Engineer: The target is a carboxymuconolactone decarboxylase-like domain-containing protein from Actinomycetota: MDSERRERGLRVLGEVYAADLGITGDKDPYQEITVDHLFADVWTRPGLSIAERRMLVIGVVAALGRADLAELQFSSALARNELTPEQVDEIVVHLTHYVGWPQGSAINDAAQRAIAGHRGDG

The starting design is a nanobody: QVQLVETGGGLVQPGGSLRLSCTASGFTFSGAELTWYRQAPGKQRELVAVILTFLNLSNYTDSVRGRFTISRDNTKNMVYLQMNSLKPEDTAVYYCNVYLRKSWGQGTQVTVSS

Co-folded model of the target and the binder:
Amino acid sequence: MDSERRERGLRVLGEVYAADLGITGDKDPYQEITVDHLFADVWTRPGLSIAERRMLVIGVVAALGRADLAELQFSSALARNELTPEQVDEIVVHLTHYVGWPQGSAINDAAQRAIAGHRGDG
Amino acid sequence: QVQLVETGGGLVQPGGSLRLSCTASGFTFSGAELTWYRQAPGKQRELVAVILTFLNLSNYTDSVRGRFTISRDNTKNMVYLQMNSLKPEDTAVYYCNVYLRKSWGQGTQVTVSS
Repeated sequence: MDSERRERGLRVLGEVYAADLGITGDKDPYQEITVDHLFADVWTRPGLSIAERRMLVIGVVAALGRADLAELQFSSALARNELTPEQVDEIVVHLTHYVGWPQGSAINDAAQRAIAGHRGDG
Repeated sequence: QVQLVETGGGLVQPGGSLRLSCTASGFTFSGAELTWYRQAPGKQRELVAVILTFLNLSNYTDSVRGRFTISRDNTKNMVYLQMNSLKPEDTAVYYCNVYLRKSWGQGTQVTVSS
């Protein structure tokens, strides 16, 4: 049972971030709960899709001023075809009016880097 | 465009240690997955170690588990691969790459001479 939960958590984590995480060793309790609960049990709940849940996370990290984490979310969403570059631009426009222009500018820079990386243009 | 530079390779005797570094040019490492790969002559590139930096989660291919340690230093925008108890079979060019990047750096040569 714990093995199945761990495997599910790692699979879903990899899906969410479009990453090749094939395994994990034992981790500290925070990391264990993150894999075994957040990704195994929360991200898998049927009431919202991965894409819908990601949109919530994007809003949170934008409000916290974490442009580095926003870039990760945009890159993952683009790689999974959850969002188009045009939709990423729309998200930035929308969120700027809630988090303010200084944070919106940083989030826009992150979005443009993610779009460039997705297209392979650099 | 993201450029990744690998450093720290060299010639070392069996049982020795090296620390490889991966430095990004033109961006700050975000909380992305970073992976070390290696390619021995005549072989395909293979995964060595991975770190998901925002969770500090790491993993290793079986042949290096217990000997190699991947780590990060966010203040220096660097990721490291500490390689201990090196064996001749670890001889390869080592590359780092980030999450879904399509291009590769020059790599850094590690040679473990028996």

How does it sit?

Analyst: Mostly through CDR2. With each chain numbered sequentially, binder V50, L52, F54 and L55 cover a largely hydrophobic target patch including L13, Y17, L21, T34, L69 and L72. The backbone of binder L55 and N56 hydrogen-bonds to target Q31, while CDR1 reaches target D68 and CDR3 reaches A18 and A19. All structures and binding effects here are computed and would need experiments to confirm them.

Engineer: The first trial is L55H. That leucine packs against target L13 and T34, besides its backbone bond to Q31. What happens?

Analyst: The replacement is predicted to be neutral, so L55 stays. Histidine hydrogen-bonds to target Y17 and the Y30 backbone and packs against Y17, T34 and F39. These gains may just offset the lost L13 and Q31 contacts.

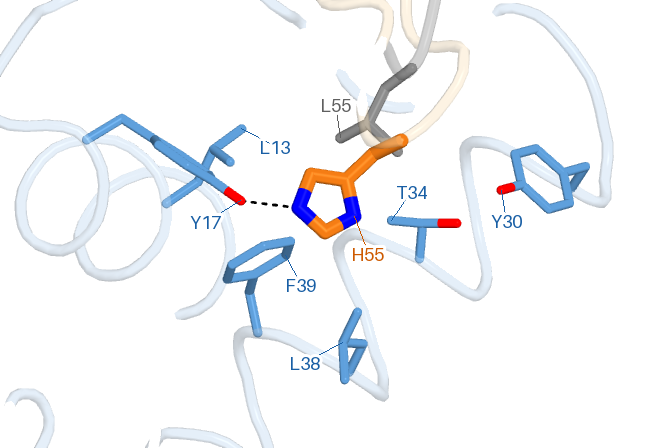
L55H near target L13, Y17, Y30, T34 and F39, with the old side chain gray, the new one orange and target residues blue. Throughout, dashed lines are the polar contacts of just the one model drawn; the text goes by what most predictions agree on, which may be fewer bonds.

Engineer: What about L57R/Y99L/R101L? Binder L57 rests on target Q31, Y99 on A18 and A19, and R101 grazes G117.

Analyst: Predicted binding is weaker, and the set is dropped. The variant's placement is too uncertain to read contacts from or to single out a cause.

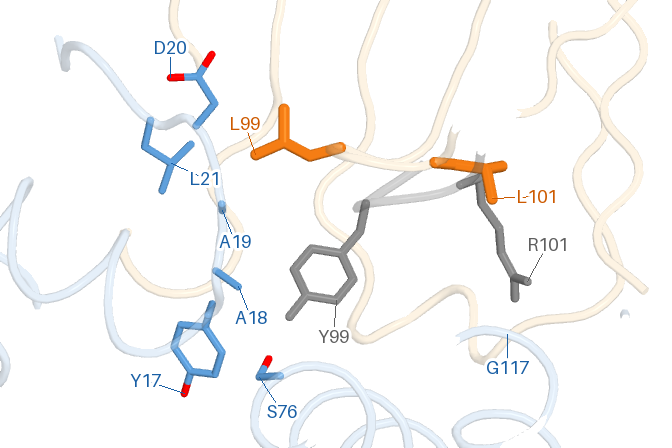
Y99L and R101L near target A18, A19 and G117, with the variant laid onto the earlier pose.

Engineer: And G31N, where the CDR1 glycine only skims target D68 and L72?

Analyst: Predicted binding hardly changes, so glycine remains. Asparagine packs against and hydrogen-bonds to D68, but perhaps that bond merely replaces one to water.

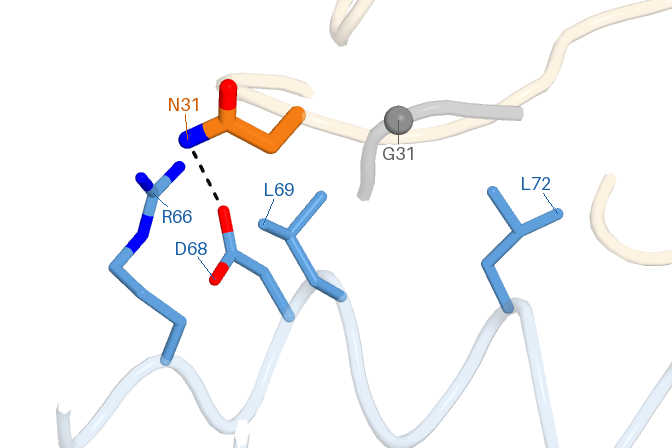
G31N beside target R66, D68, L69 and L72.

Engineer: How does Y99N fare? The CDR3 tyrosine lies against target A18 and A19.

Analyst: Predicted binding is much stronger, and this becomes the working design. Asparagine sits against target S75 instead. Binder L52 gains packing on target Y17 and L72, and the binder's G31 backbone bonds to target D68. A compact amide probably suits this helix face and lets neighbouring loops settle where the bulky ring hindered them.

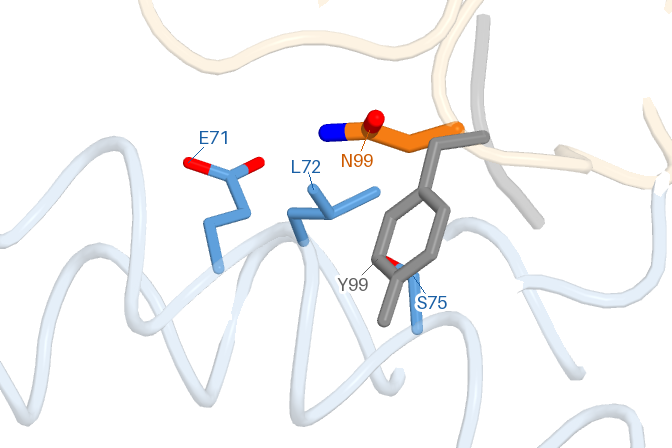
Y99N beside target E71, L72 and S75, with the old binder laid onto the new pose.

Engineer: From there, what does G31F/L100S/K102R do? Binder G31 has that D68 bond, L100 brushes target residues including A18 and A79, and K102 bonds to the G117 and H118 backbone.

Analyst: The combination is predicted to be strongly deleterious and is discarded. Arginine keeps lysine's contacts, and serine touches little. Phenylalanine packs on target L69, but binder positions 30 and 31 lose their hydrogen bonds to target D68. The ring may displace CDR1, though its effect is not isolated.

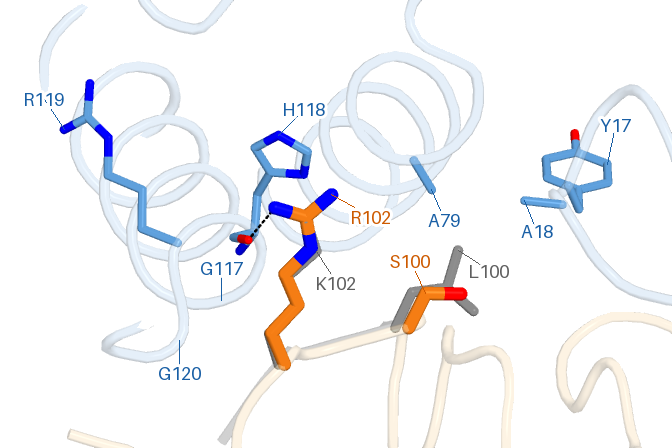
K102R and L100S near target A18, A79, G117 and H118.

Engineer: Next is V50N/L100W/K102N. Binder V50 packs on target L21, L100 makes only glancing contacts, and K102 holds G117 and H118.

Analyst: Predicted binding is far weaker, so the working design stands. The pose shifts, with binder N50 bonding to the target's D20 and L21 backbone, W100 only grazing G117, and N102 finding no stable partner. Binder L52 also leaves target Y17 and L72. New polar bonds apparently cannot compensate for these losses.

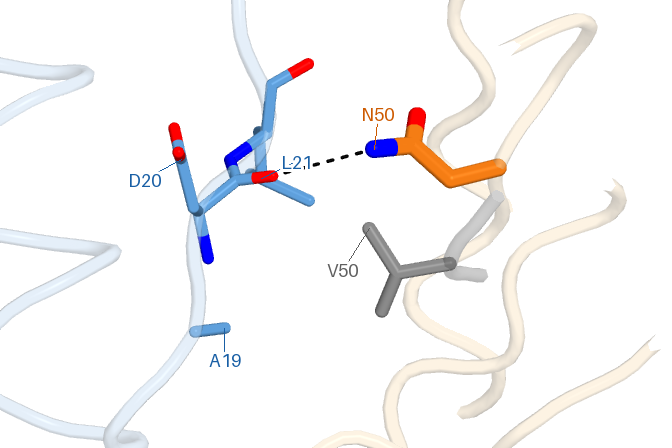
V50N beside target A19, D20 and L21.

Engineer: What of S58T? The serine hydrogen-bonds to target T24 and pairs backbone to backbone with G22.

Analyst: It comes out neutral in the prediction and is not kept. Threonine retains both bonds, so its extra methyl seems to be tolerated without adding anything.

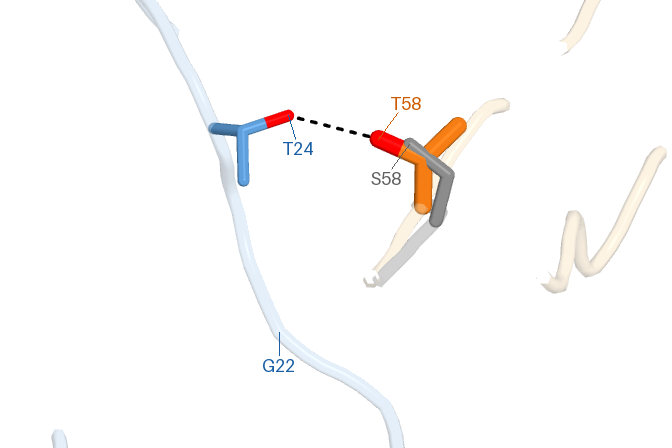
S58T beside target G22 and T24.

Engineer: And E33S/F54Y/N59L? Binder E33 lightly touches target Y17, A18, A19 and L72, F54 packs on Y17, L69 and L72, and N59 hydrogen-bonds to D20 and lies against L21.

Analyst: A large drop in binding is predicted, and none is retained. Serine only skims target L72, tyrosine loses Y17, and leucine packs on L10 and L21 without the D20 bonds. Both a hydroxyl in the hydrophobic patch and the missing amide could be costly, but this trial cannot separate them.

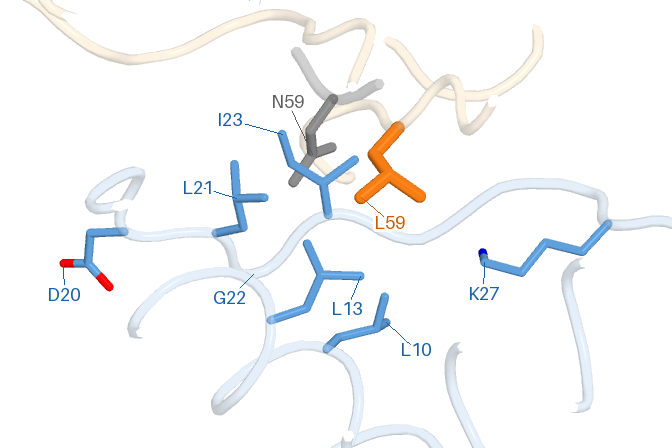
N59L near target L10, L13, D20 and L21.

Engineer: How about E33L/L57I/L100N? Binder E33 and L100 have only those light contacts, while L57 now packs on target L13, I23 and V35.

Analyst: This set is predicted to be beneficial and joins Y99N in the working design. Leucine packs on target A19, isoleucine on L13 and G22, and asparagine hydrogen-bonds to the A18 backbone. Binder N99 also gains target L72. Removing a charge beside nonpolar residues and satisfying a backbone group may both help, though the credit belongs to the set.

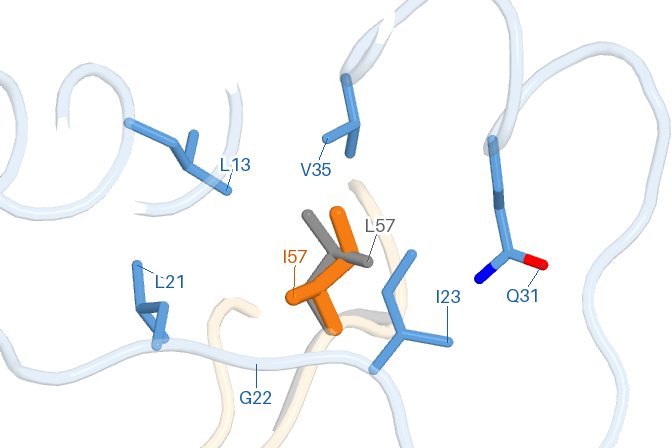
L57I near target L13, G22, I23 and V35.

Engineer: What follows from L33G/N99D/S103R? Binder L33 packs on target A19, N99 on L72 and S75, and S103 grazes G120 and G122.

Analyst: Predicted binding becomes much weaker, and the set is rejected. Glycine gives up A19, arginine only brushes G120, and aspartate places a negative charge near target E71. Repulsion and lost packing are both plausible causes.

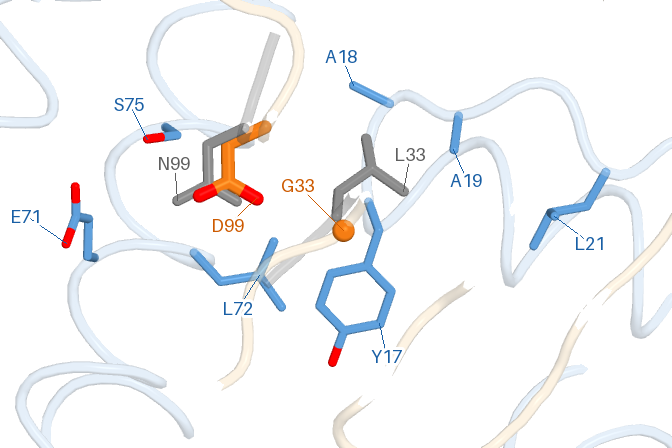
N99D and L33G near target A19, E71, L72 and S75.

Engineer: Consider F27T/N100I/R101Q. Binder F27 packs on target E71, N100 bonds to the A18 backbone, and R101 bonds to the R113 and G122 backbone while resting on G117.

Analyst: The net prediction is neutral, leaving the working design unchanged. Threonine hydrogen-bonds to target E71 and R113, isoleucine packs on A18 and A79, and glutamine keeps only the G117 packing. Polar and nonpolar contacts may be trading evenly.

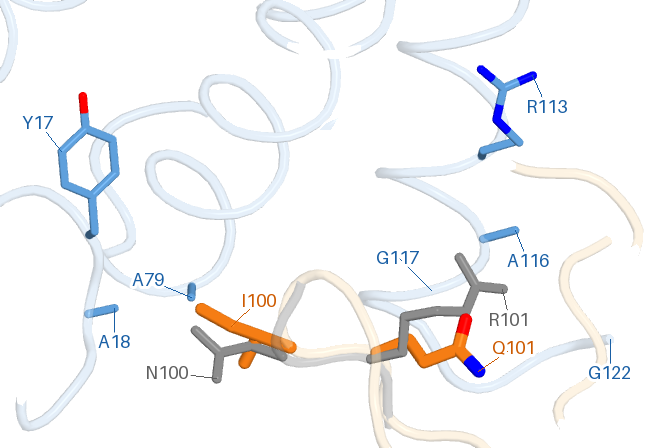
N100I and R101Q near target A18, A79, R113, G117 and G122.

Engineer: What does S58T do on this working design, where serine still bonds to target G22 and T24?

Analyst: Again the predicted effect is neutral, and serine stays. Both bonds persist, suggesting either hydroxyl serves.

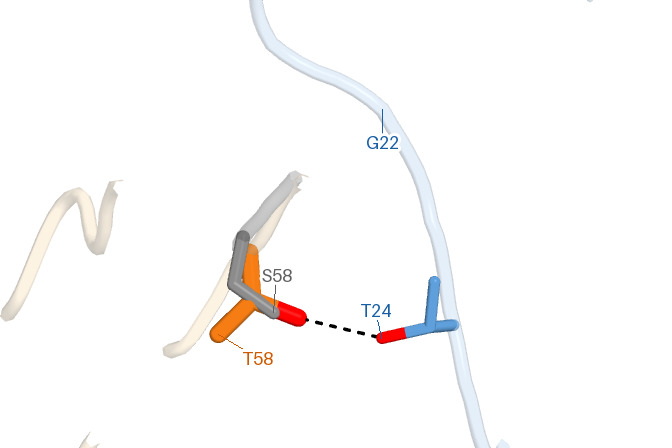
S58T next to target G22 and T24.

Engineer: And S103L, replacing a serine that just reaches target G120 and G122?

Analyst: Predicted binding is about the same, so it is not adopted. Leucine packs on G122, but a terminal glycine probably offers little surface to bury.

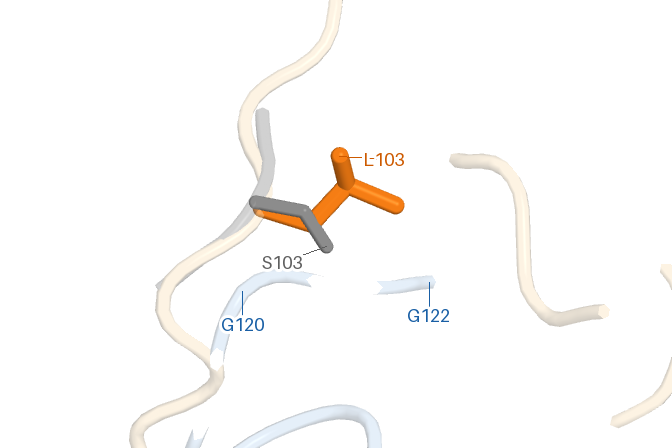
S103L beside target G120 and G122.

Engineer: How does S58N compare, given serine's bonds to target G22 and T24?

Analyst: No real change is predicted, and serine is retained. Asparagine makes both bonds too. The G22 pairing uses only backbone, and T24 appears to accept several small polar partners.

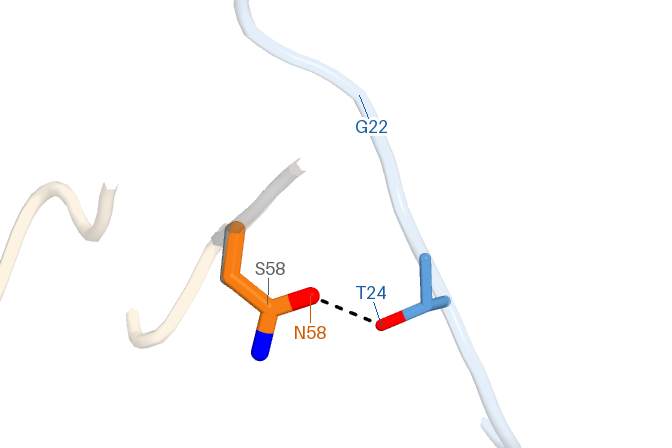
S58N beside target G22 and T24.

Engineer: What about N99T? The asparagine lies against target L72 and S75.

Analyst: That replacement is predicted to be severely deleterious, so N99 stays. Threonine keeps S75 but loses L72, which hardly explains so large a drop. Its branching close to the backbone may fit poorly, and being small and polar is evidently not enough.

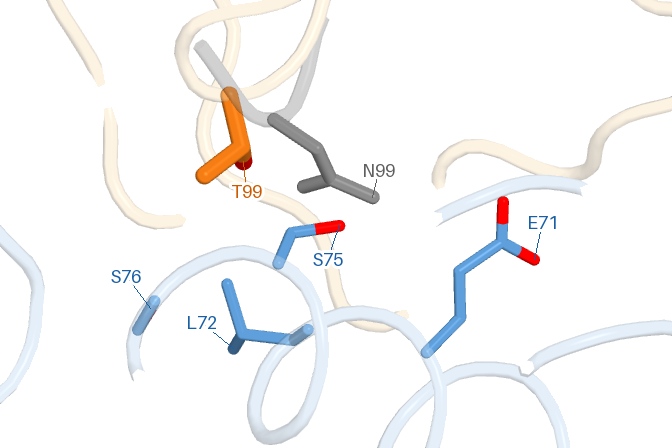
N99T beside target E71, L72, S75 and S76.

Engineer: And K102R alone? The lysine bonds to the backbone of target G117 and H118 and packs on H118.

Analyst: Predicted binding holds steady, and lysine stays. Arginine reproduces every contact, so either long basic side chain seems suitable. This also points to G31F or L100S as the likelier cause of the earlier loss.

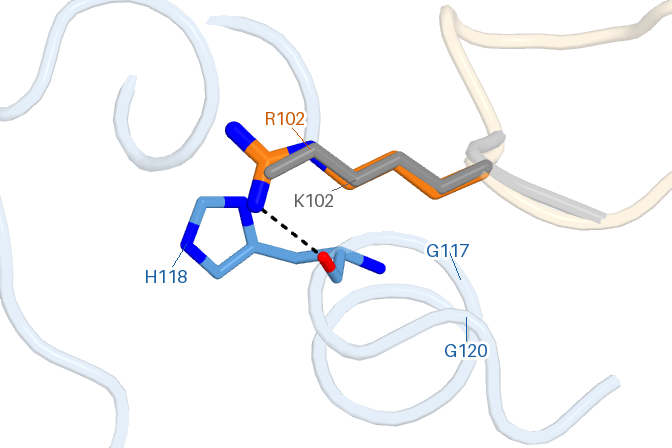
K102R beside target G117, H118 and G120.

Engineer: Which design comes out best overall?

Analyst: The one carrying E33L/L57I/Y99N/L100N, with a confidently modelled interface and much stronger predicted binding than the start: QVQLVETGGGLVQPGGSLRLSCTASGFTFSGALLTWYRQAPGKQRELVAVILTFLNISNYTDSVRGRFTISRDNTKNMVYLQMNSLKPEDTAVYYCNVNNRKSWGQGTQVTVSS

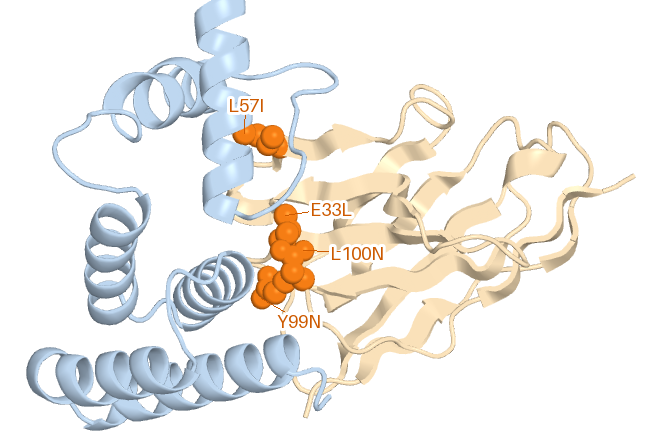
The final complex, with the target pale blue, the binder pale orange and side chains that differ from the start as orange spheres.

Engineer: So what does this target want from a binder?

Analyst: The predictions favor a hydrophobic core of binder V50, L52, F54 and I57 over target L13, Y17, L21, L69 and L72, with L33 on target A19. Around it, binder S30 and G31 bond to target D68, N59 to D20, and K102 to the G117 and H118 backbone. The clearest preference is asparagine at binder position 99, against target L72 and S75.

There is latitude elsewhere in the binder: leucine or histidine at 55, serine, threonine or asparagine at 58, asparagine or possibly isoleucine at 100, lysine or arginine at 102, and serine or leucine at 103.

The predictions disfavor tyrosine and threonine at 99. Less certainly, because these changes come in groups, they argue against a negative charge near target E71, a bulky ring at binder 31, added polarity at 50 or 54, and giving up the bonds made by 59 and 102.